Design review of a nanobody against an FCB group carbonic anhydrase

A leucine in one of the target's loops was the most distinctive residue of this site, with side chains from the nanobody's framework and all three CDRs gathered around it. The target was a carbonic anhydrase from the FCB group of bacteria, possibly one domain of the full protein. All structures and changes in binding described here came from computation, not experiment.

Target sequence: MIQAGTVVQSNVEPYHHFIALTSPNAADEVLFVTCSDARHFPFEPVRLHEGDHPFVVKETALVLKRTRRVAVAKIASNIPLHFARRTPLDAAVLQRLQAEAKASGRLPPAWIDDLP

Starting nanobody: QVQLQESGGGLVQPGGSLRLSCAASGLTDSILIMGWFRQAPGKEREFVAMIRWARGSTDYADSVKGRFTISRDNGKNTVYLQMDSLKPEDTAVYYCAAVERLRGSRDPFDFRLSWGQGTQVTVSS

The two are predicted to dock like this:
């Protein structure tokens, strides 16, 4: 089941991690966010740090400018061949990321409504 | 788009072996991953094994680890599933699948998942 805090990793180089930032909306879509080395995105304000999740071994940016609103079925149909499921985010980490993404001003207003 | 053709299915006794093949044709230079799924009667399609094209790393469903081996032929676009120590529970239609890169994008959803038509494996006394 794809819900807020779901983490997947691509099986295609460069093996990026992705996070479902929201639970499915009425259209059965989530906000799907790319995670990347923060050194490559110095102006992205929302970050993960070592200890936030096992995949985070260095400062990691949520690349909000690449966020997509994606159907749950499209994500789910690609598990496990394209996407490997990983341990979900802890609730406290998820809530922080959601709050920071909302406050960032980096997401379209229509997508802010999907955030708690 | 690639086309996938499975072969090698059949009837085998418990404890026996089979080797499945899946030949990919078409625009095969776009292949990133190939794998095997299976579907038993009345059950959902489940993952069996995959091989990543770039470096050849593999993953398996827990139910087949140690018994099944996925491999590929160098210089050919063919993957194999060696199935040893077969059990009646392995009875299913086995499907080959491939993930291809779609041209001109770095979007993680600009890829295509393609399926073969399936090959029947029956493990019965």
């Amino acid at each position: 089941m794809i819900q807020a805090g779901t983490v997947v990793q691509s099986n295609v180089e460069p093996y990026h991690h992705f996070i479902a930032l929201t639970s499915p909306n009425a259209a059965d879509e989530v906000l799907f966010v790319t995670c990347s080395d923060a050194r490559h995105f110095p102006f992205e304000p929302v970050r993960l740090h070592e200890g936030d999740h096992p995949f985070v071994v260095k400062e990691t940016a949520l690349v909000l400018k690449r966020t997509r609103r994606v159907a749950v079925a499209k994500i789910a149909s690609n598990i496990p061949l394209h996407f490997a499921r990983r341990t979900p985010l802890d609730a406290a980490v998820l809530q922080r990321l959601q709050a920071e993404a909302k406050a960032s001003g980096r997401l379209p207003p229509a997508w802010i409504d999907d955030l708690p | 788009q690639v086309q996938l053709q499975e072969s090698g299915g059949g009837l085998v006794q418990p404890g026996g072996s089979l080797r499945l093949s899946c030949a990919a044709s078409g625009l095969t230079d776009s292949i990133l991953i190939m794998g095997w799924f299976r579907q038993a009667p009345g059950k959902e399609r489940e993952f069996v094994a995959m091989i990543r094209w770039a470096r050849g790393s593999t993953d398996y469903a827990d139910s087949v680890k140690g018994r099944f081996t996925i491999s590929r032929d160098n210089g050919k676009n063919t993957v194999y599933l060696q199935m040893d120590s077969l059990k009646p529970e392995d009875t299913a239609v086995y499907y080959c699948a491939a993930v291809e890169r779609l041209r001109g994008s770095r979007d993680p959803f600009d890829f295509r998942l393609s399926w073969g038509q399936g090959t029947q494996v029956t493990v019965s006394s």

Numbering runs sequentially along each chain and follows no antibody scheme. That leucine, target Leu81, was contacted by binder Ile33, Phe37, Met50 and Val99. At a second target loop, binder Arg52 hydrogen-bonded to Asn11 and binder Arg55 formed a salt bridge with Glu13. From CDR3, Asp107 paired with target Arg68, Pro108 lay against target Phe18, and Phe109 sat among target Phe32, Val70, Lys74, Ile75 and Phe83. Each trial made one substitution in the working design, meaning the best binder so far, and was compared with it.

Trial 1. The short version for Arg52Tyr in CDR2 was a prediction of worse binding. Tyrosine kept a hydrogen bond to target Asn11 and added packing against it, but binder Arg55 lost its salt bridge with target Glu13. That loss may have outweighed the closer fit, and Arg52 stayed.

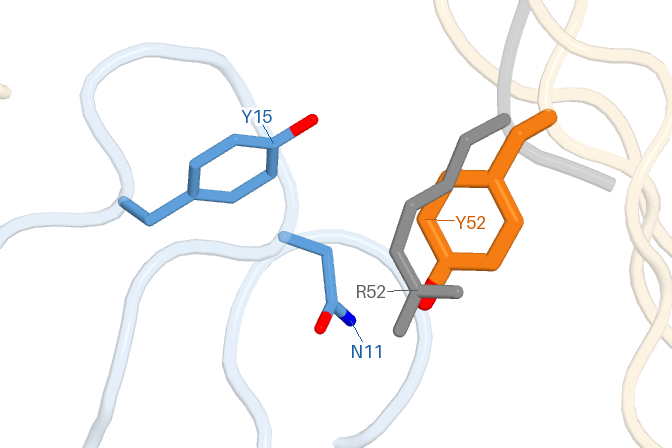
Arg52Tyr is shown with target Asn11 and Tyr15, with the old side chain in gray, the new one in orange and target residues in blue. Each close-up shows one of several predicted models, with close polar atoms joined by dashes; the description keeps to bonds found in a majority of the models.

Trial 2. After Arg101Lys in CDR3, predicted binding was essentially unchanged. Arginine had only grazed target Val12, and lysine made no lasting contact. Exchanging one positive side chain for another at the edge of the interface seemed to matter little, and the substitution was not kept.

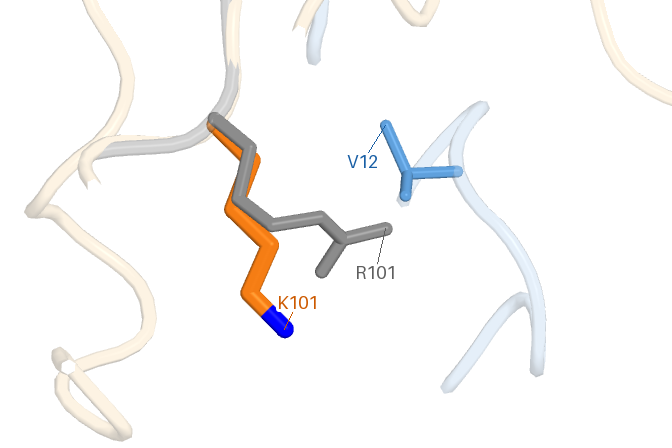
Arg101Lys is shown with target Val12.

Trial 3. The Leu113Tyr variant, altered in CDR3, had lower predicted affinity than the working design. Leucine had brushed target Ser77 and Leu81, whereas tyrosine packed against Asn78 and Leu81 and hydrogen-bonded to the backbone of Asn78 and His82. Binder Arg55 gained packing on target Glu13, but binder Pro108 lost target Phe18. Fitting the larger ring may have shifted the rest of CDR3, so its new contacts brought no net benefit.

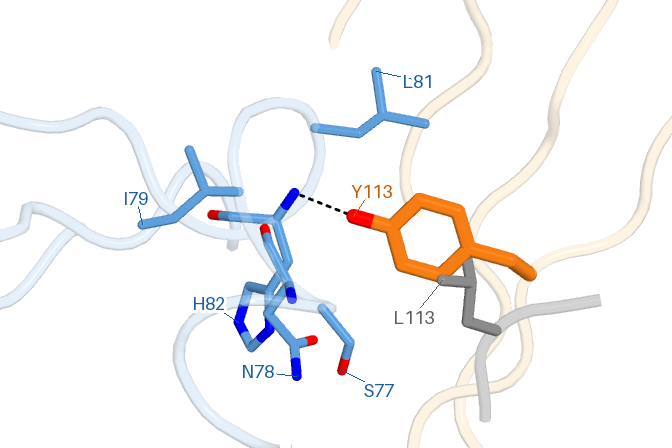
Leu113Tyr is shown with target Ser77, Asn78, Ile79, Leu81 and His82.

Trial 4. For Leu113Val, the prediction came down to worse binding. Valine only skimmed target Ser77, Asn78 and Leu81. Binder Phe109 traded packing on target Lys74 for Phe18, and binder Asp110 gained a salt bridge with Lys74. These contacts did not readily explain the decline. Leu113 was retained, having fared better than both a larger and a smaller side chain.

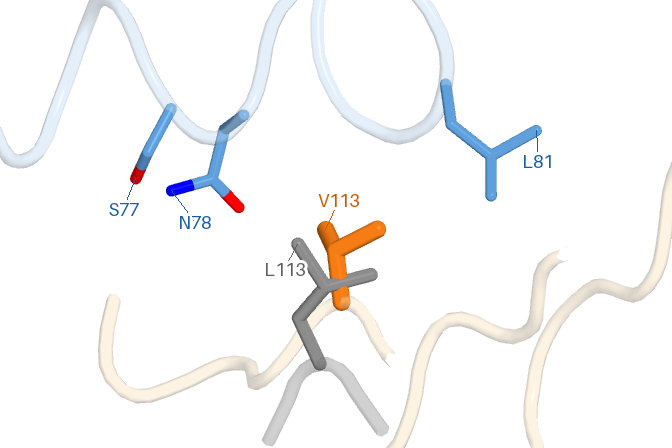
Leu113Val is shown with target Ser77, Asn78 and Leu81.

Trial 5. Binding after Pro108Glu in CDR3 was predicted to improve. Glutamate preserved proline's contact with target Phe18 and also reached His16, packing against it and forming a hydrogen bond. Next door, binder Phe109 gained packing on Phe18 and exchanged its packing on target Lys74 for a backbone hydrogen bond. The new polar contact probably helped, and removing proline may have let the loop settle differently. Glu108 entered the working design.

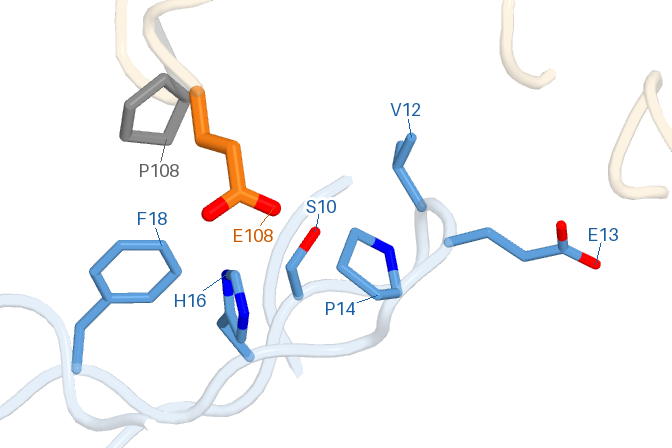
Pro108Glu is shown with target Ser10, Val12, Glu13, Pro14, His16 and Phe18.

Trial 6. The modelled affinity of the Ser30Gly variant was about the same as that of the working design. Neither residue at this CDR1 position held a contact with the target, consistent with the lack of effect. Ser30 remained.

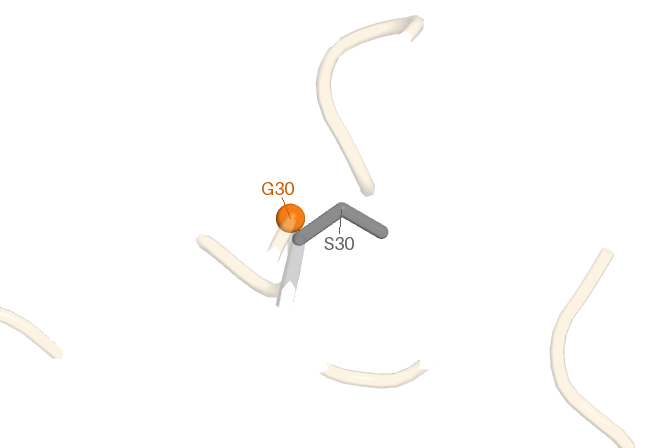
Ser30Gly is shown, with no target residue close enough to be drawn.

Trial 7. In brief, Glu108Arg was expected to bind far worse. Arginine still hydrogen-bonded to target His16 and packed against His16 and Phe18, and it added Pro14. However, binder Phe109 lost contact with target Ile75 and Phe83. Charge reversal was a plausible cause, since this stretch of CDR3 faced a surface bearing the positive Arg68 and Lys74. Glu108 stayed.

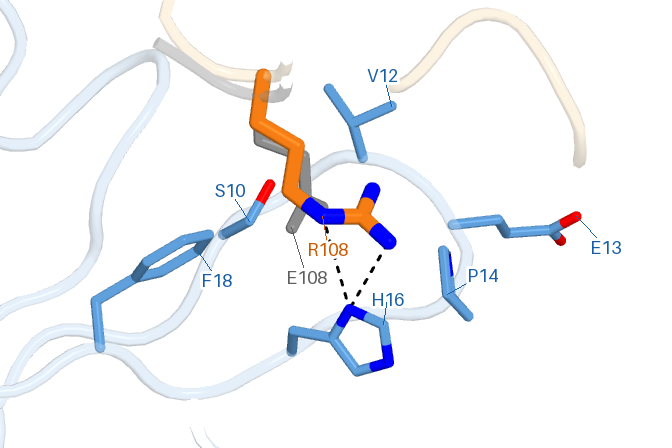
Glu108Arg is shown with target Ser10, Val12, Glu13, Pro14, His16 and Phe18.

Trial 8. With Asp59Tyr in CDR2, computed binding was reduced. Aspartate had lightly touched target Asn11, while tyrosine found no stable partner, although binder Arg52 gained packing on target Tyr15. The contacts offered no clear reason for the drop, and Asp59 was kept.

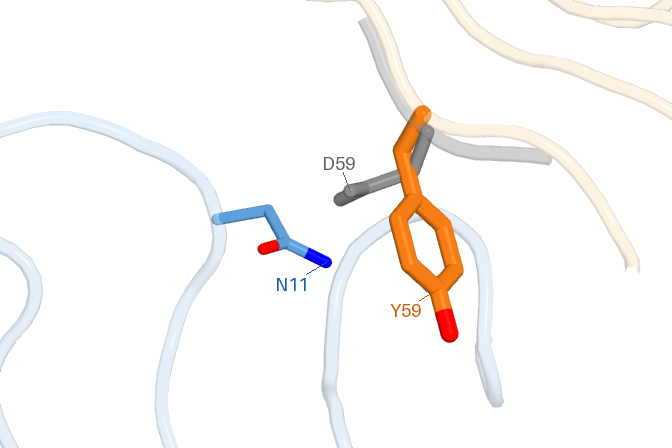
Asp59Tyr is shown with target Asn11.

Trial 9. The affinity predicted for Glu108Gln was lower than that of the working design. Glutamine gave up the hydrogen bond to target His16 and the packing on His16 and Phe18, making only glancing contact with Thr34 and Arg66. Binder Phe109 also lost target Ile75. Because glutamine is nearly the same shape as glutamate but neutral, the result suggested that the negative charge mattered. The substitution was set aside.

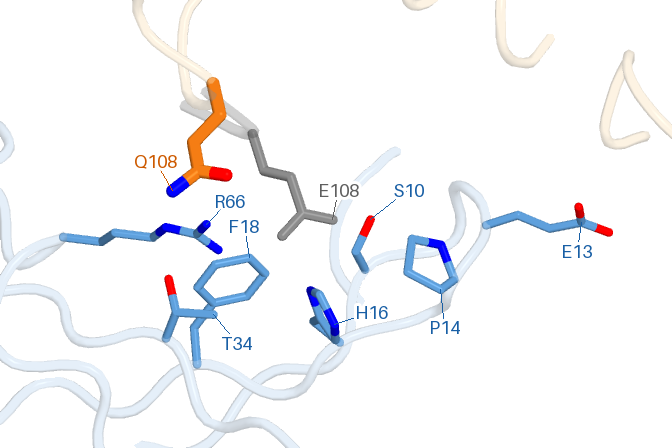
Glu108Gln is shown with target Ser10, Glu13, Pro14, His16, Phe18, Thr34 and Arg66.

Trial 10. The short version for Val99Thr in CDR3 was a prediction of better binding. Threonine, which resembles valine with a hydroxyl in place of one methyl, kept the packing on target Leu81 and His82 and added a hydrogen bond to His82. Binder Phe111 gained a backbone hydrogen bond to target Lys74, while binder Phe109 lost target Ile75. The gain probably came from supplying a polar partner without adding bulk. Thr99 joined Glu108 in the working design.

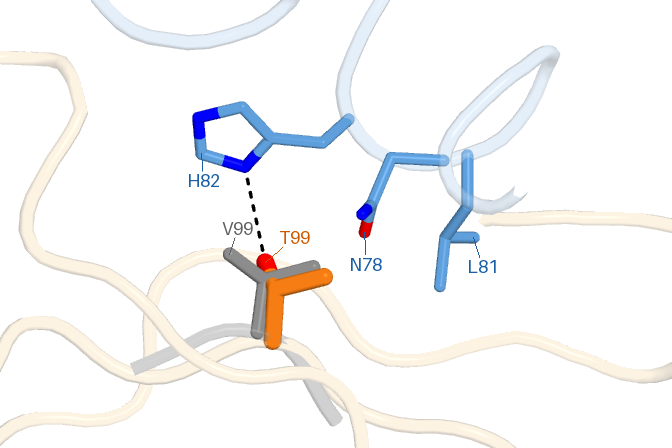
Val99Thr is shown with target Asn78, Leu81 and His82.

Trial 11. After Glu108Tyr, modelled binding was reduced. Tyrosine reproduced the hydrogen bond to target His16 and the packing on His16 and Phe18, and also reached Pro14, so lost contacts could not account for the result. Glutamate, the only acidic residue tried here, had now outperformed proline, arginine, glutamine and tyrosine. This again pointed to charge, and Glu108 remained.

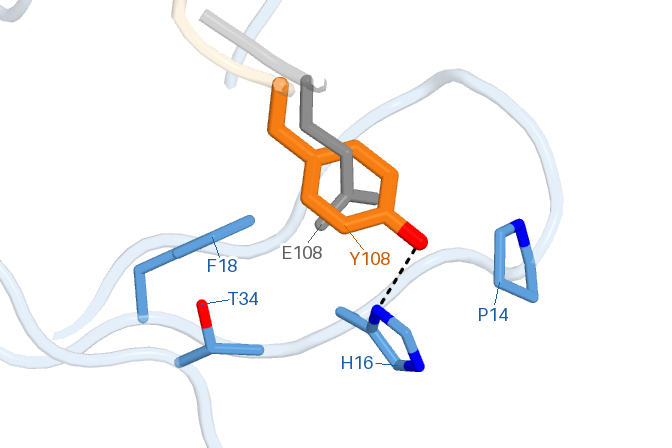
Glu108Tyr is shown with target Pro14, His16, Phe18 and Thr34.

Trial 12. The Phe109Leu variant, altered in CDR3, had higher predicted affinity than the working design. Leucine kept the packing on target Phe18, Phe32 and Arg68 and the backbone hydrogen bond to Lys74, losing only Phe83. Binder Asp110 gained a salt bridge with target Arg68. A smaller but still hydrophobic side chain may have left room for that pair to form. Leu109 was carried forward.

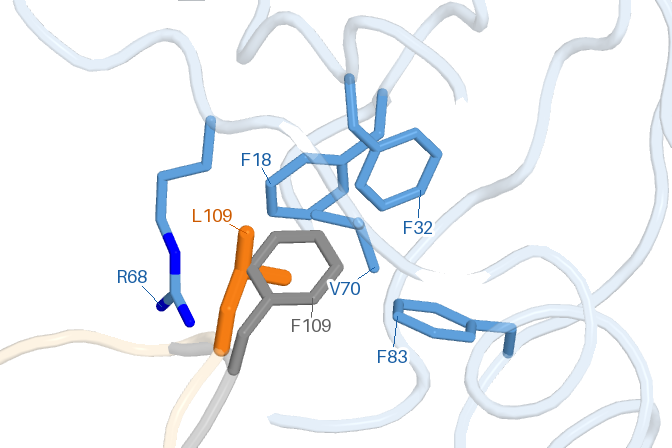
Phe109Leu is shown with target Phe18, Phe32, Arg68, Val70 and Phe83.

Trial 13. For Ala97Tyr, at the base of CDR3, the prediction came down to much worse binding. Tyrosine packed against target Leu81, which alanine had scarcely reached. Binder Leu113 also gained Leu81, and binder Leu109 gained target Phe83. However, binder Ile33 and Met50 both lost Leu81, and binder Arg52 lost its packing on target Asn11. The ring apparently crowded Leu81 away from its established partners, and Ala97 stayed.

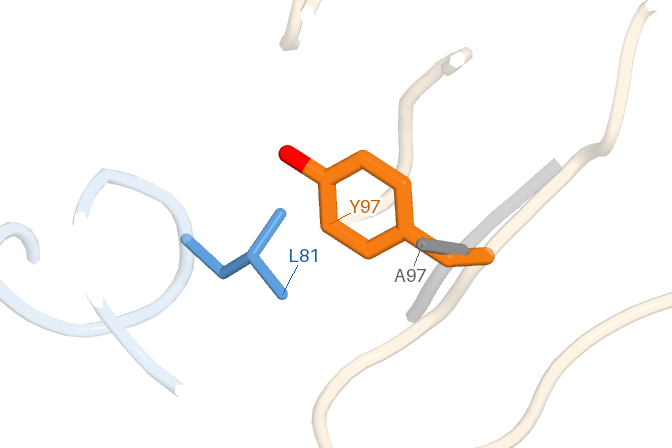
Ala97Tyr is shown with target Leu81.

Trial 14. Binding after Leu32Phe in CDR1 was predicted to weaken. Phenylalanine kept leucine's contact with target Val12 and extended to His82, while binder Arg52 lost its packing on target Tyr15. The bulkier residue may have disturbed the fit along the loop carrying Val12 and Tyr15. Leu32 was retained.

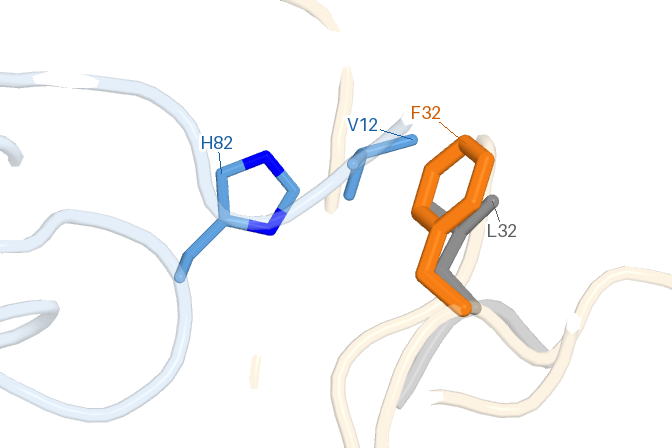
Leu32Phe is shown with target Val12 and His82.

Trial 15. The computed affinity of the Phe111Trp variant, altered in CDR3, was far below that of the working design. Both rings packed against target Lys74, Asn78, His82 and Phe83. Tryptophan gained a hydrogen bond to Asn78 but lost the backbone hydrogen bond to Lys74. The larger ring may have pushed the binder's backbone out of position, although the contacts alone hardly explained so large a fall. Phe111 stayed.

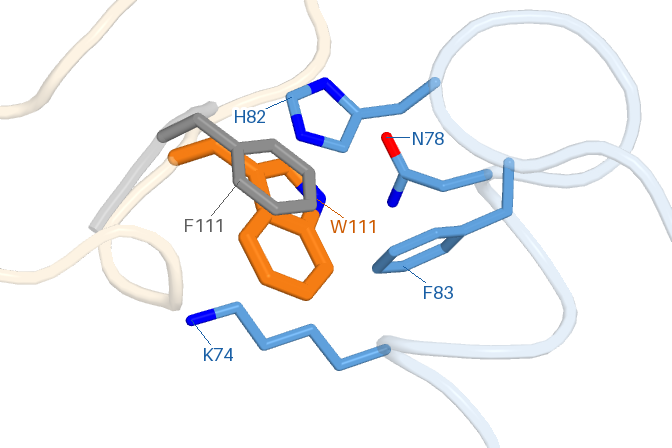
Phe111Trp is shown with target Lys74, Asn78, His82 and Phe83.

Trial 16. In brief, Ala97Val was expected to bind worse. Valine turned alanine's faint touch on target Leu81 into real packing, with no contacts lost elsewhere. Taken with the steeper decline for tyrosine, this suggested that the position had little room to spare, and alanine was kept.

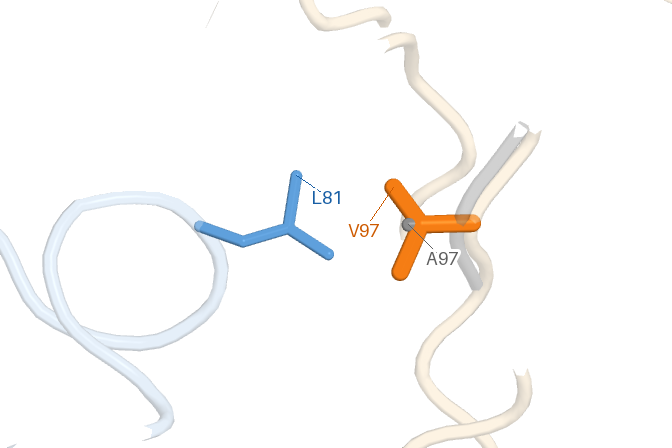
Ala97Val is shown with target Leu81.

Trial 17. With Leu109Thr, predicted binding fell sharply. Threonine held on to target Phe32 and the backbone hydrogen bond to Lys74 but lost the packing on Phe18 and Arg68. It was probably too short and too polar for this largely hydrophobic patch, which both leucine and phenylalanine had covered more fully. Leu109 remained.

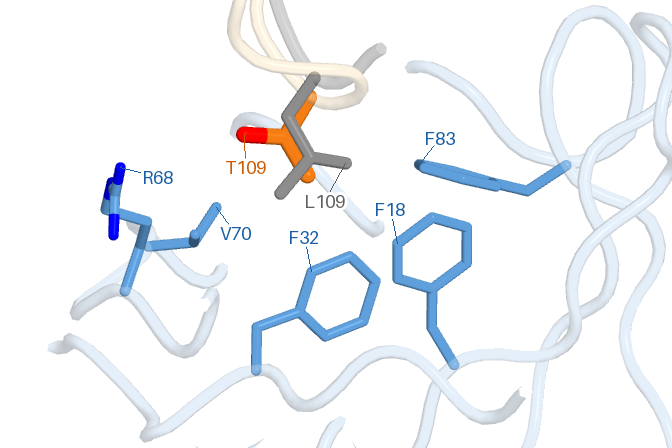
Leu109Thr is shown with target Phe18, Phe32, Arg68, Val70 and Phe83.

The best design overall carried Val99Thr, Pro108Glu and Phe109Leu, all in CDR3. It was predicted to bind far better than the starting nanobody, and its interface was modelled with confidence.

Final nanobody: QVQLQESGGGLVQPGGSLRLSCAASGLTDSILIMGWFRQAPGKEREFVAMIRWARGSTDYADSVKGRFTISRDNGKNTVYLQMDSLKPEDTAVYYCAATERLRGSRDELDFRLSWGQGTQVTVSS

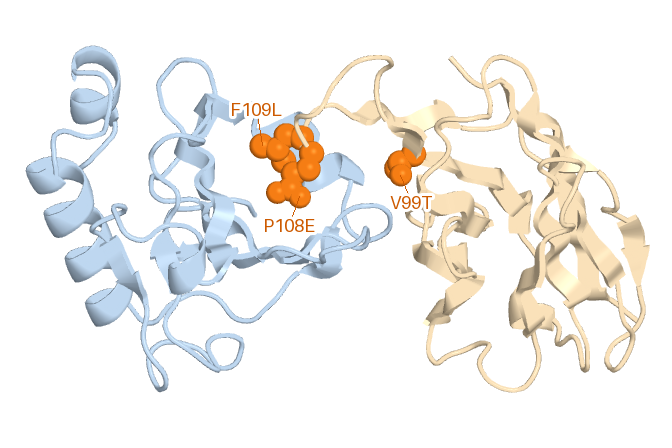
The whole final complex is shown with the target in pale blue, the binder in pale orange and the side chains that differ from the start as orange spheres.

Against this target, the predictions favored a close fit around Leu81, supplied by binder Ile33, Phe37, Met50 and Thr99, with Phe37 and Phe47 also covering target Pro80. The first four of these, apart from Thr99, and Phe47 were never varied. A small hydroxyl-bearing residue at binder position 99 suited target His82, and position 97 did best as alanine. Along the target loop from Asn11 to Tyr15, the preferred arrangement kept binder Leu32 on Val12, Arg52 on Asn11 and Arg55 on Glu13.

In the rest of CDR3, the predictions favored acidic residues around a hydrophobic anchor. Glu108 met target His16, Asp107 and Asp110 paired with target Arg68, and a medium-sized leucine at 109 lay against target Phe18 and Phe32. Phenylalanine at 111 and leucine at 113 fitted beside target Asn78. The predictions argued against a neutral or positive residue at 108, a short polar one at 109, a smaller one at 113, and extra bulk at 32, 59, 97, 111 or 113. Every substitution that introduced an aromatic ring or enlarged one lowered predicted binding, even when it added contacts.